# Side-chain changes in a minibinder against FliS

The target was the bacterial flagellar secretion chaperone FliS.

Target sequence: MSIKNQKYKKNLNDQLLGTEDPKIIIYELLNGLNNKLGDTLLCIEKGKNDDAKKNALKAQNIAFALRKALDHKDGGDVAKNLDYLYAHIHVATDKFIKNDSDKLLNSALLVSSEIFSGWKGLVNKIA

Starting binder sequence: RRRRRRRLSEREREAARERRAILRFIDDDDDDDDEDEEEIEAIIRVLRRFFRASSSAGFRPEFAEFLGRLRRGPSSPGTLLLAARRD

In silico complex, binder last:
Amino acid sequence: MSIKNQKYKKNLNDQLLGTEDPKIIIYELLNGLNNKLGDTLLCIEKGKNDDAKKNALKAQNIAFALRKALDHKDGGDVAKNLDYLYAHIHVATDKFIKNDSDKLLNSALLVSSEIFSGWKGLVNKIA
Amino acid sequence: RRRRRRRLSEREREAARERRAILRFIDDDDDDDDEDEEEIEAIIRVLRRFFRASSSAGFRPEFAEFLGRLRRGPSSPGTLLLAARRD
């Protein structure tokens, strides 16, 4: 898992190297969010709950930063809908970290994956 | 003679520092400390500038509709919980 993920992550970073386009930076954070949520579930499956909580905390911090960065003044429905979806991810990770409840983690991963997919379409609308 | 690398402007140096901070934030497995809060706030400031630029250019209505369907439809928090239960 990790070696293949490192290879894919490296290839993506090579594509983004040398660009400061705001959409690319957000794309990279969404990719990281999705990966950390996936890693959380993988660690739970392996019985490594301490590692799972470390990954969940990183995902929570990424979602928090993305949420606080939203421009509600000019972002319209995009900002409104993203705020709701990031809040769900925050709740899901928080319940796992604080209450050992993993009930919402799969939905958080699905939500994260869908946001990432939508953002990829926005960034790569030509290719 | 090495003319391939020119001096970076102050803005280019700042942008490079910002990109490195984003990459560290994503990949940092550090589970400790007060620096994380300061680092997160710095990341938020960088992201706000970038997200504001994206919002000012205008998002396509299809993206807003996609997110709305995700929020309300089968991917809604309540629906996603039910879907996760089925597996």
């Amino acid at each position: 898992m990790s070696i293949k993920n490192q290879k894919y992550k490296k290839n993506l970073n090579d594509q983004l190297l040398g660009t400061e386009d705001p959409k690319i930076i957000i794309y990279e954070l969404l990719n990281g969010l999705n990966n950390k949520l996936g890693d959380t579930l993988l660690c739970i499956e392996k019985g490594k709950n301490d590692d799972a909580k470390k990954n969940a905390l990183k995902a929570q911090n990424i979602a928090f930063a993305l949420r606080k960065a939203l421009d509600h003044k000019d972002g319209g429905d995009v900002a409104k809908n993203l705020d709701y979806l990031y809040a769900h991810i925050h709740v899901a990770t928080d319940k796992f970290i604080k209450n050992d409840s993993d009930k919402l983690l799969n939905s958080a991963l699905l939500v994260s994956s869908e946001i990432f997919s939508g953002w990829k379409g926005l960034v790569n609308k030509i290719a | 003679r090495r003319r391939r690398r020119r001096r970076l402007s102050e803005r280019e140096r700042e942008a490079a520092r910002e990109r490195r901070a984003i990459l560290r934030f994503i990949d940092d497995d550090d589970d400790d400390d007060d620096e994380d809060e300061e680092e997160i706030e710095a990341i938020i400031r960088v992201l706000r500038r970038f997200f504001r630029a994206s919002s000012s250019a205008g998002f396509r209505p299809e993206f807003a509709e996609f997110l709305g369907r995700l929020r309300r439809g089968p991917s809604s928090p309540g629906t996603l919980l039910l879907a996760a239960r089925r597996d």

All structures and outcomes described here were computed rather than measured, and remain unverified predictions.

## 1. F25I

Changing the starting design by F25I, in its first helix, made the modelled interaction weaker. Binder F25 had rested against target L29, N61, I62 and A65, with a backbone hydrogen bond to target K58. The variant could not be placed reliably on FliS, so its contacts were unknown. Isoleucine is hydrophobic but smaller and branched near the backbone, and probably could not cover the same surface as a flat ring. The starting design remained the incumbent, the best design so far.

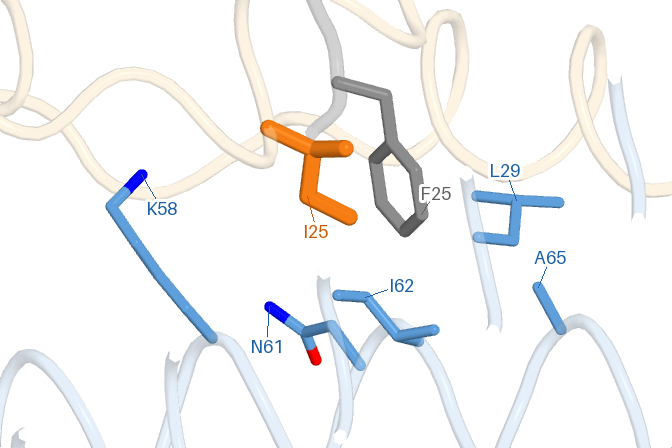
F25I beside target L29, K58, N61, I62 and A65, with the old side chain in gray, the new one in orange and target residues in blue. Dashes in these pictures mark polar contacts in a single prediction; the description keeps to bonds found in a majority of the models.

## 2. F66I and R71I

Together, F66I and R71I in the third helix decreased predicted affinity. In the incumbent, F66 lay against target E114 and G118, while binder R71 hydrogen-bonded to target N81 and leaned on N81 and Y84. No dependable arrangement emerged for the variant. Losing the ring, the hydrogen bond or both could have been responsible, and neither change was kept.

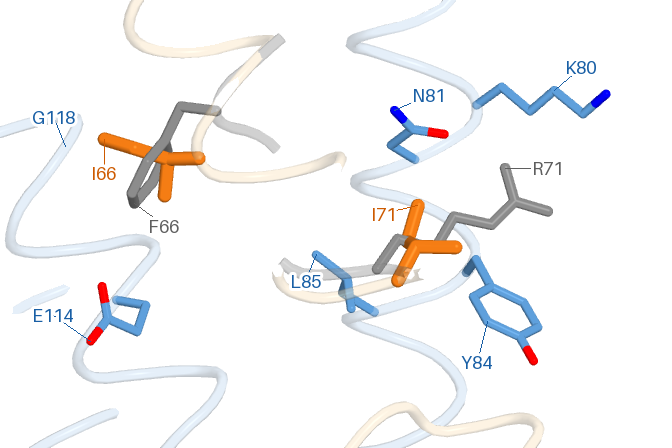
R71I and F66I with target N81, Y84, E114 and G118 among the surrounding residues.

## 3. F59V

F59V was predicted to be damaging and was discarded. From the loop between the second and third helices, binder F59 had reached a hydrophobic patch formed by target V78, W119 and L122. The much shorter valine plausibly fell short of this patch, although the variant's position was too uncertain to confirm that.

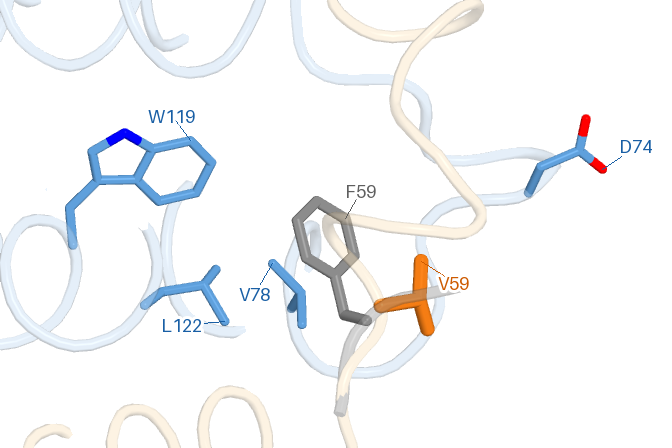
F59V near target D74, V78, W119 and L122.

## 4. I26S and R52Y

Predicted binding was weaker with I26S in the first helix and R52Y in the second. Binder I26 had touched target E28 and L29, and binder R52 had formed a salt bridge with target D71. Serine offers little nonpolar surface, and tyrosine has no positive charge, so each change removed something potentially useful. Without a trustworthy model of the new complex, their effects could not be traced. The incumbent stayed.

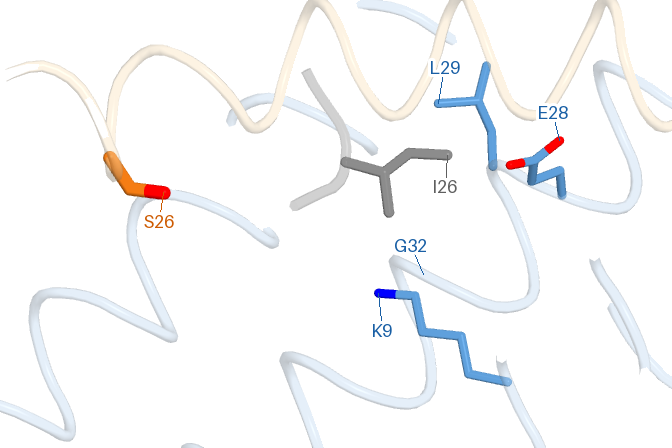
I26S near target E28, L29 and G32, with the variant superimposed on the earlier design's pose.

## 5. F63Y

The predicted effect of F63Y, in the third helix, was negative. Binder F63 had nestled among target V78, G118, W119 and L122, sharing much of the patch used by binder F59. Tyrosine adds only a hydroxyl, but burying that group without a hydrogen-bond partner is costly. This explanation remained an inference because the variant found no well-defined position. Phenylalanine was retained.

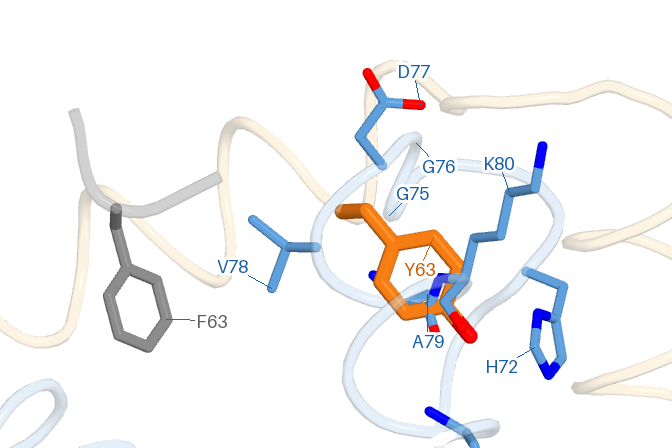
F63Y with the variant overlaid on the earlier design's pose, showing target residues including H72, D77, V78 and K80.

## 6. F25W and S54T

With F25W and S54T, the modelled interaction became much stronger. Binder W25 kept the contacts with target L29, N61 and I62 and the backbone hydrogen bond to K58. It left target A65 and now also pressed against K58. In the second helix, binder S54 had only grazed target P22 and K23, and T54 had no consistent partner.

The binder also shifted. Its E18 met target L16 and hydrogen-bonded to target T19, while binder A15, I26 and L47 lost contact with target E20, E28 and A65, respectively. A broader ring at position 25 was a plausible source of the gain, consistent with the setback from isoleucine, but neither change was tested alone. This variant became the incumbent.

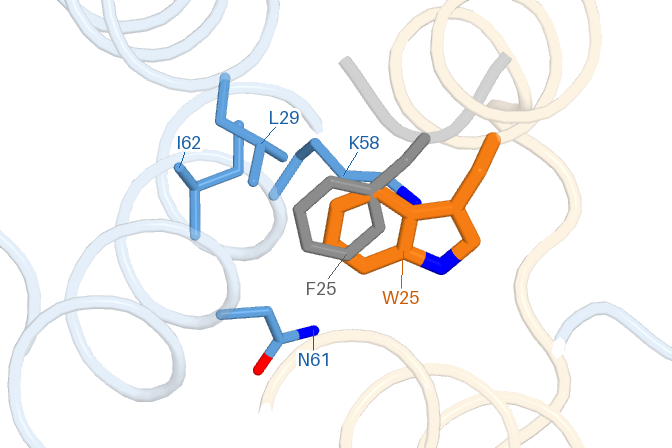
F25W among target L29, K58, N61 and I62, with the old binder superimposed on the new pose.

## 7. A57Q

A57Q, in the second helix, left predicted affinity essentially unchanged. Neither alanine nor glutamine made lasting contact with FliS. The binder nevertheless moved, bringing its R19, I44 and L47 against target I25, F64 and A65, respectively, while its E18 left target L16 and T19. These exchanges apparently balanced out or mattered little, and the change was not carried forward.

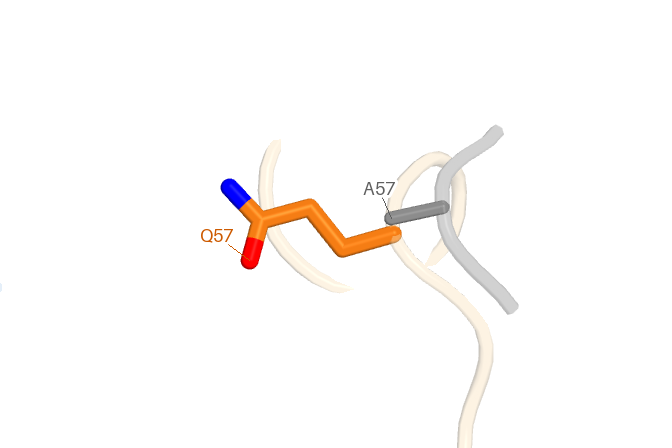
A57Q, with no target residue near enough to be shown.

## 8. I40P and A84W

Combining I40P and A84W was predicted to be severely damaging. In the incumbent's second helix, I40 lay against target N61, F64 and A65, whereas binder A84 in the fourth helix had no regular partner. How the variant would sit on FliS was unresolved. Proline lacks the backbone amide hydrogen used in helical hydrogen bonds and may have distorted this contact region, although harm from the bulky tryptophan could not be excluded. Both changes were dropped.

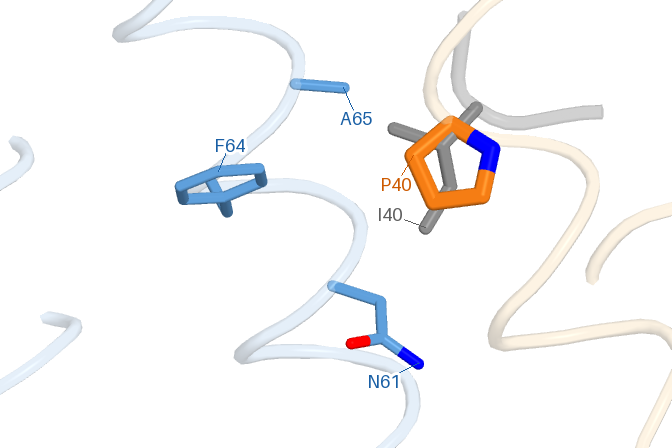
I40P next to target N61, F64 and A65.

## 9. A21Y

Predicted affinity decreased with A21Y in the first helix, so the incumbent stood. Binder A21 had touched target Q15, but tyrosine found no stable contact, and the binder shifted. The ring may have been too large for the place alanine occupied. Binder E18 also parted from target L16 and T19, but the same loss had carried no net penalty in variant 7.

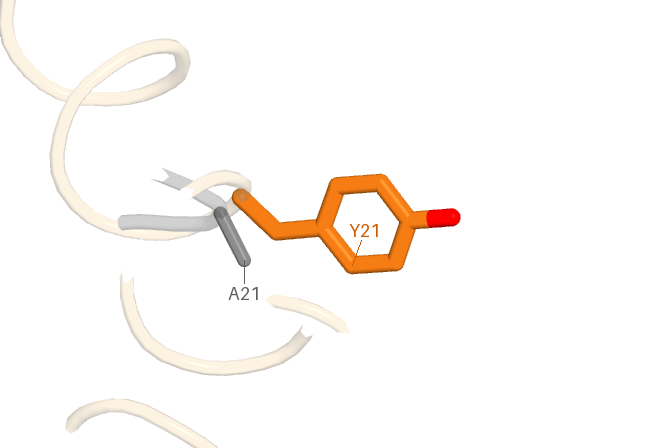
A21Y with the old binder overlaid on the new pose and no target residue close enough to draw.

## 10. F66Y

F66Y was predicted to be tolerated, without a clear benefit. Binder F66 had contacted target E114. Tyrosine preserved that contact, reached target G118 and hydrogen-bonded to both the side chain and backbone of E114. As the binder shifted, its R19 and F50 met target I25 and its L47 met target A65, while its E18 contacts disappeared.

The new hydrogen bonds may merely have replaced bonds to water, a common reason why added polar contacts bring no gain. The incumbent kept F66.

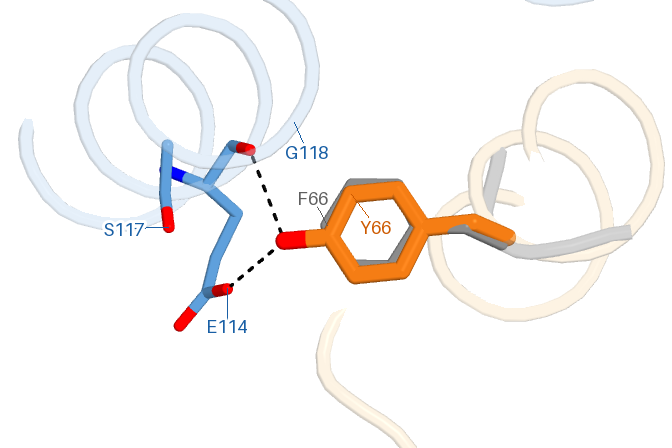
F66Y alongside target E114, S117 and G118.

## 11. F50A

F50A, in the second helix, was predicted to be advantageous. Binder F50 had contacted target P22, K23, I26 and W119. Alanine stayed against target P22 and I26 and added I25, giving up K23 and W119. The binder resettled with its R19 on target I25, its L47 on target A65 and its F51 on target I26, again releasing its E18 contacts.

Despite its extensive contacts, the ring may have kept neighboring side chains from fitting well, whereas a methyl group left them room. The variant became the incumbent, carrying F25W, S54T and F50A.

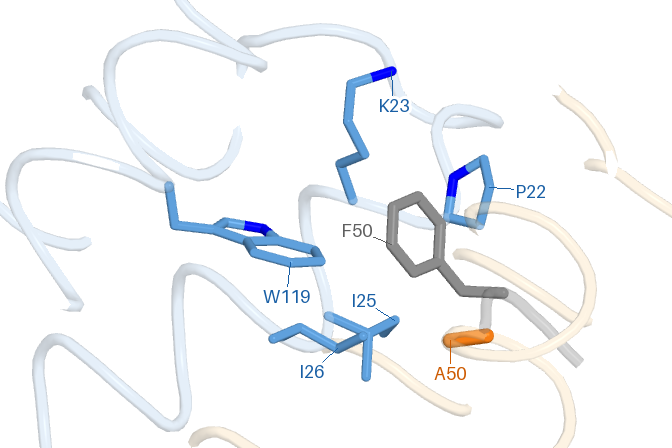
F50A facing target P22, K23, I25, I26 and W119.

## 12. I40L

The modelled interaction was about as strong after I40L as before. Both side chains rested on target F64, and binder L80 gained a contact with target S107. Leucine preserves the size and hydrophobicity of isoleucine and, unlike proline, fits readily into a helix, which probably explained the tolerance. The incumbent retained I40.

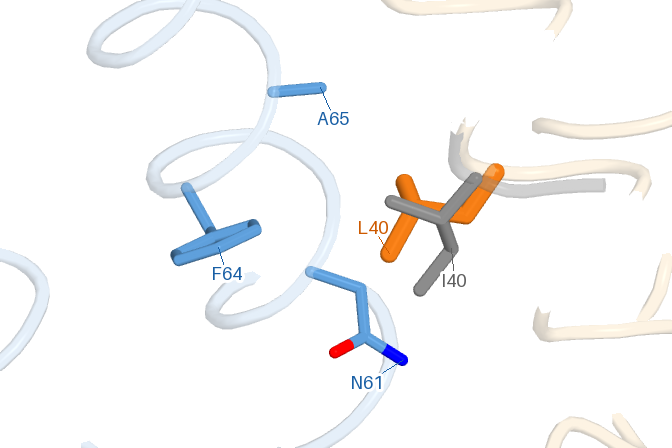
I40L beside target N61, F64 and A65.

## 13. R71F

R71F made predicted binding much weaker and was rejected. Phenylalanine still lay against target N81 and Y84, as arginine had, but the hydrogen bond to N81 was gone. This single change suggested that packing was insufficient here and that arginine's polar, charged end mattered. Variant 2, which also removed this arginine, was consistent with that reading.

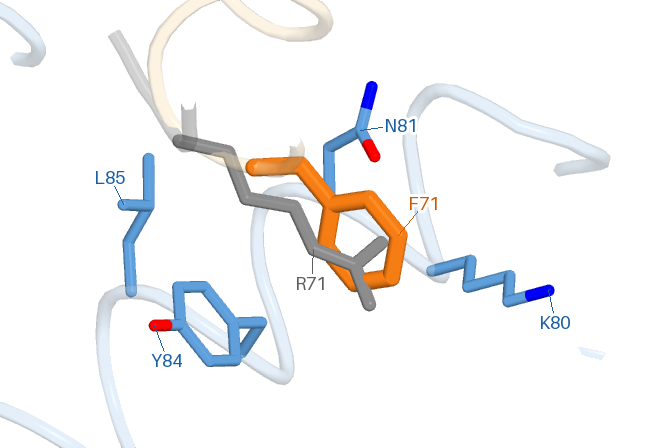
R71F near target K80, N81, Y84 and L85.

## 14. L47A

Predicted affinity increased with L47A in the second helix. Binder L47 had pressed against target L29, A65, L66 and A69, whereas alanine only skimmed target I25, I26, L29 and A69. Elsewhere, binder R11 reached target E20, binder R19 moved from target I25 to E28, and binder F51 lost target I26.

The thinner local packing did not explain the gain. Position 47 lay about a helical turn from position 50, so trimming it may have further eased crowding along that face. Bringing arginines near the target's glutamates may also have helped. L47A was carried forward in the new incumbent.

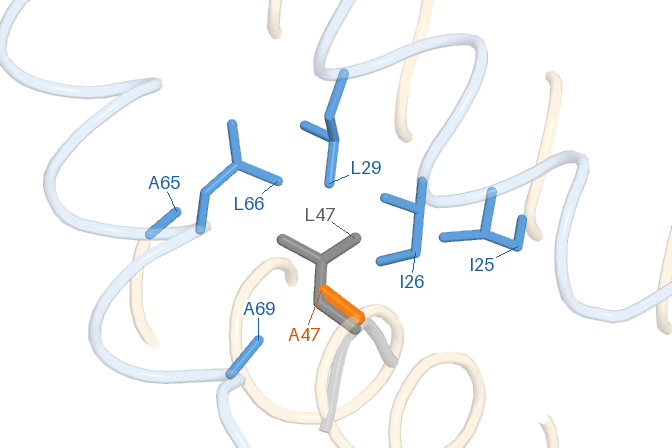
L47A among target I25, I26, L29, A65, L66 and A69.

## 15. T54Y and F66R

The pairing of T54Y with F66R had a negative predicted effect. By this stage, binder T54 contacted target K23 and W119. Tyrosine kept both, added target P22 and hydrogen-bonded to the K23 backbone. At binder position 66, arginine replaced ring packing against target E114 with a salt bridge and touched target G118.

Other contacts changed too, including a new salt bridge from binder D29 to target K36 and the separation of binder I22 from target I25. The largely favorable-looking contacts did not account for the decline, and neither change could be blamed alone. The incumbent was unchanged.

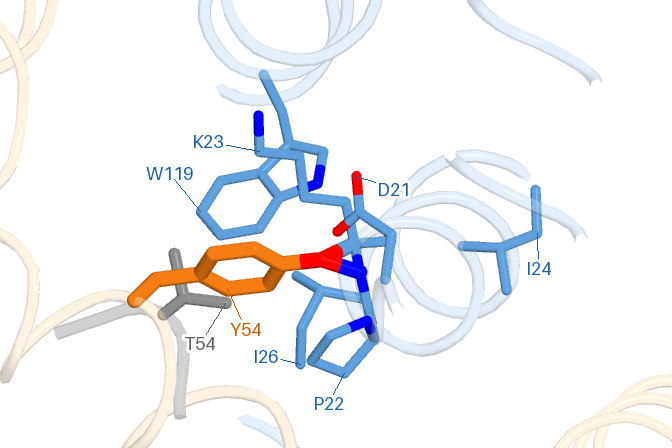
T54Y with nearby target residues including P22, K23, I26 and W119.

## 16. A15I

A15I, in the first helix, was predicted to be neutral. Alanine had made only glancing contact with target T19 and E20, while isoleucine settled against E20 and P22. Binder P77 gained target V111, and binder L81 gained target H88 and V91. However, binder R11 left target E20, and binder I22 left target I25. The gains and losses may have offset each other, and A15 was kept.

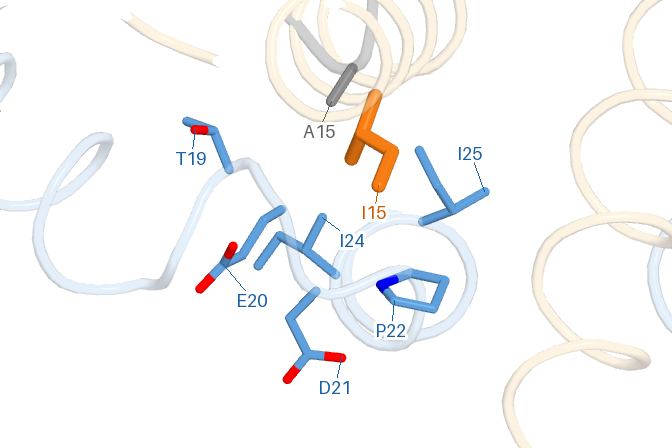
A15I near target residues including T19, E20, P22 and I25.

## 17. R24A and S55V

Predicted binding stayed about the same with R24A and S55V. Position 24 in the first helix had no persistent target contact with either side chain. In the second helix, S55 had brushed target D71, D74 and G75, and valine made fuller contact with D74 and G75. Binder D29 also gained a salt bridge to target K36, and binder R52 touched target D71. A nonpolar group probably had little to gain against this acidic loop, though the two effects were not separated. Neither change was adopted.

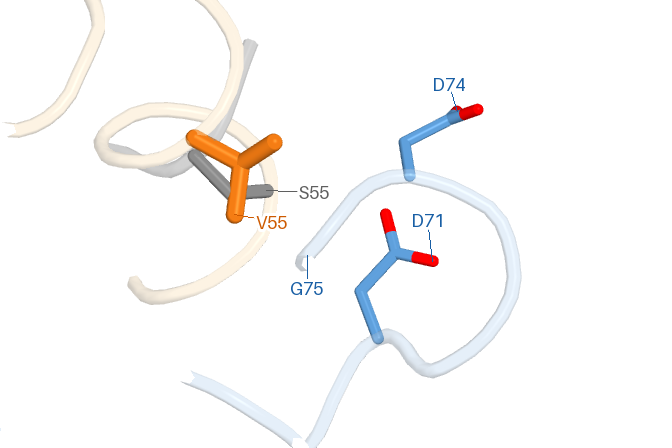
S55V beside target D71, D74 and G75.

## The resulting design

Variant 14 was the best overall. It carried F25W, L47A, F50A and S54T, and its predicted binding was much stronger than that of the starting design.

Final binder sequence: RRRRRRRLSEREREAARERRAILRWIDDDDDDDDEDEEEIEAIIRVARRAFRATSSAGFRPEFAEFLGRLRRGPSSPGTLLLAARRD

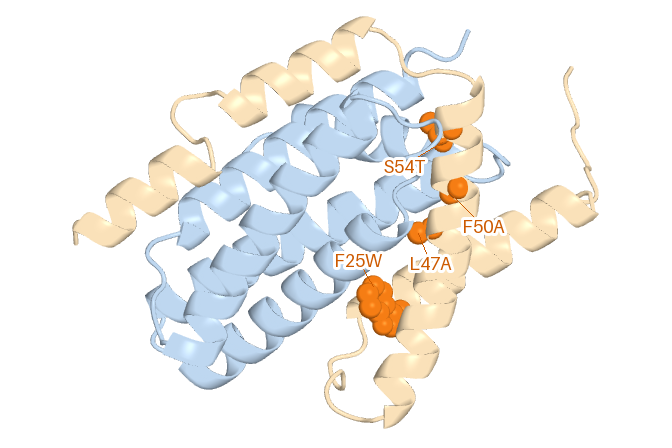
The complete final complex, with FliS in pale blue, the binder in pale orange and side chains that differ from the start as orange spheres.

## What the predictions favored against FliS

The predictions favored aromatic side chains at two sites. Binder position 25 suited a broad ring against target L29, N61 and I62, although tryptophan's advantage was seen only alongside S54T. Binder positions 59 and 63 suited phenylalanine against target V78, W119 and L122. At binder position 71, the preference was for arginine, which hydrogen-bonded to target N81.

Along the binder's second helix, alanine was favored at positions 47 and 50, facing the region around target I25 and I26, while position 40 accepted isoleucine or leucine against target F64. Binder I22, I26, I44, F51, L67 and L70 supplied further hydrophobic packing, but none was tested alone.

The predictions argued against a smaller branched residue at binder position 25 or 59, a hydroxyl on ring 63, tyrosine at 21 and a purely nonpolar side chain at 71. Proline at 40 was also suspect, though it appeared only in a pair. Extra contacts at binder positions 15, 55 and 66 brought no clear predicted gain. Overall, the modelled interface favored keeping the aromatic anchors and the hydrogen-bonding arginine while reducing bulk on the helix between them.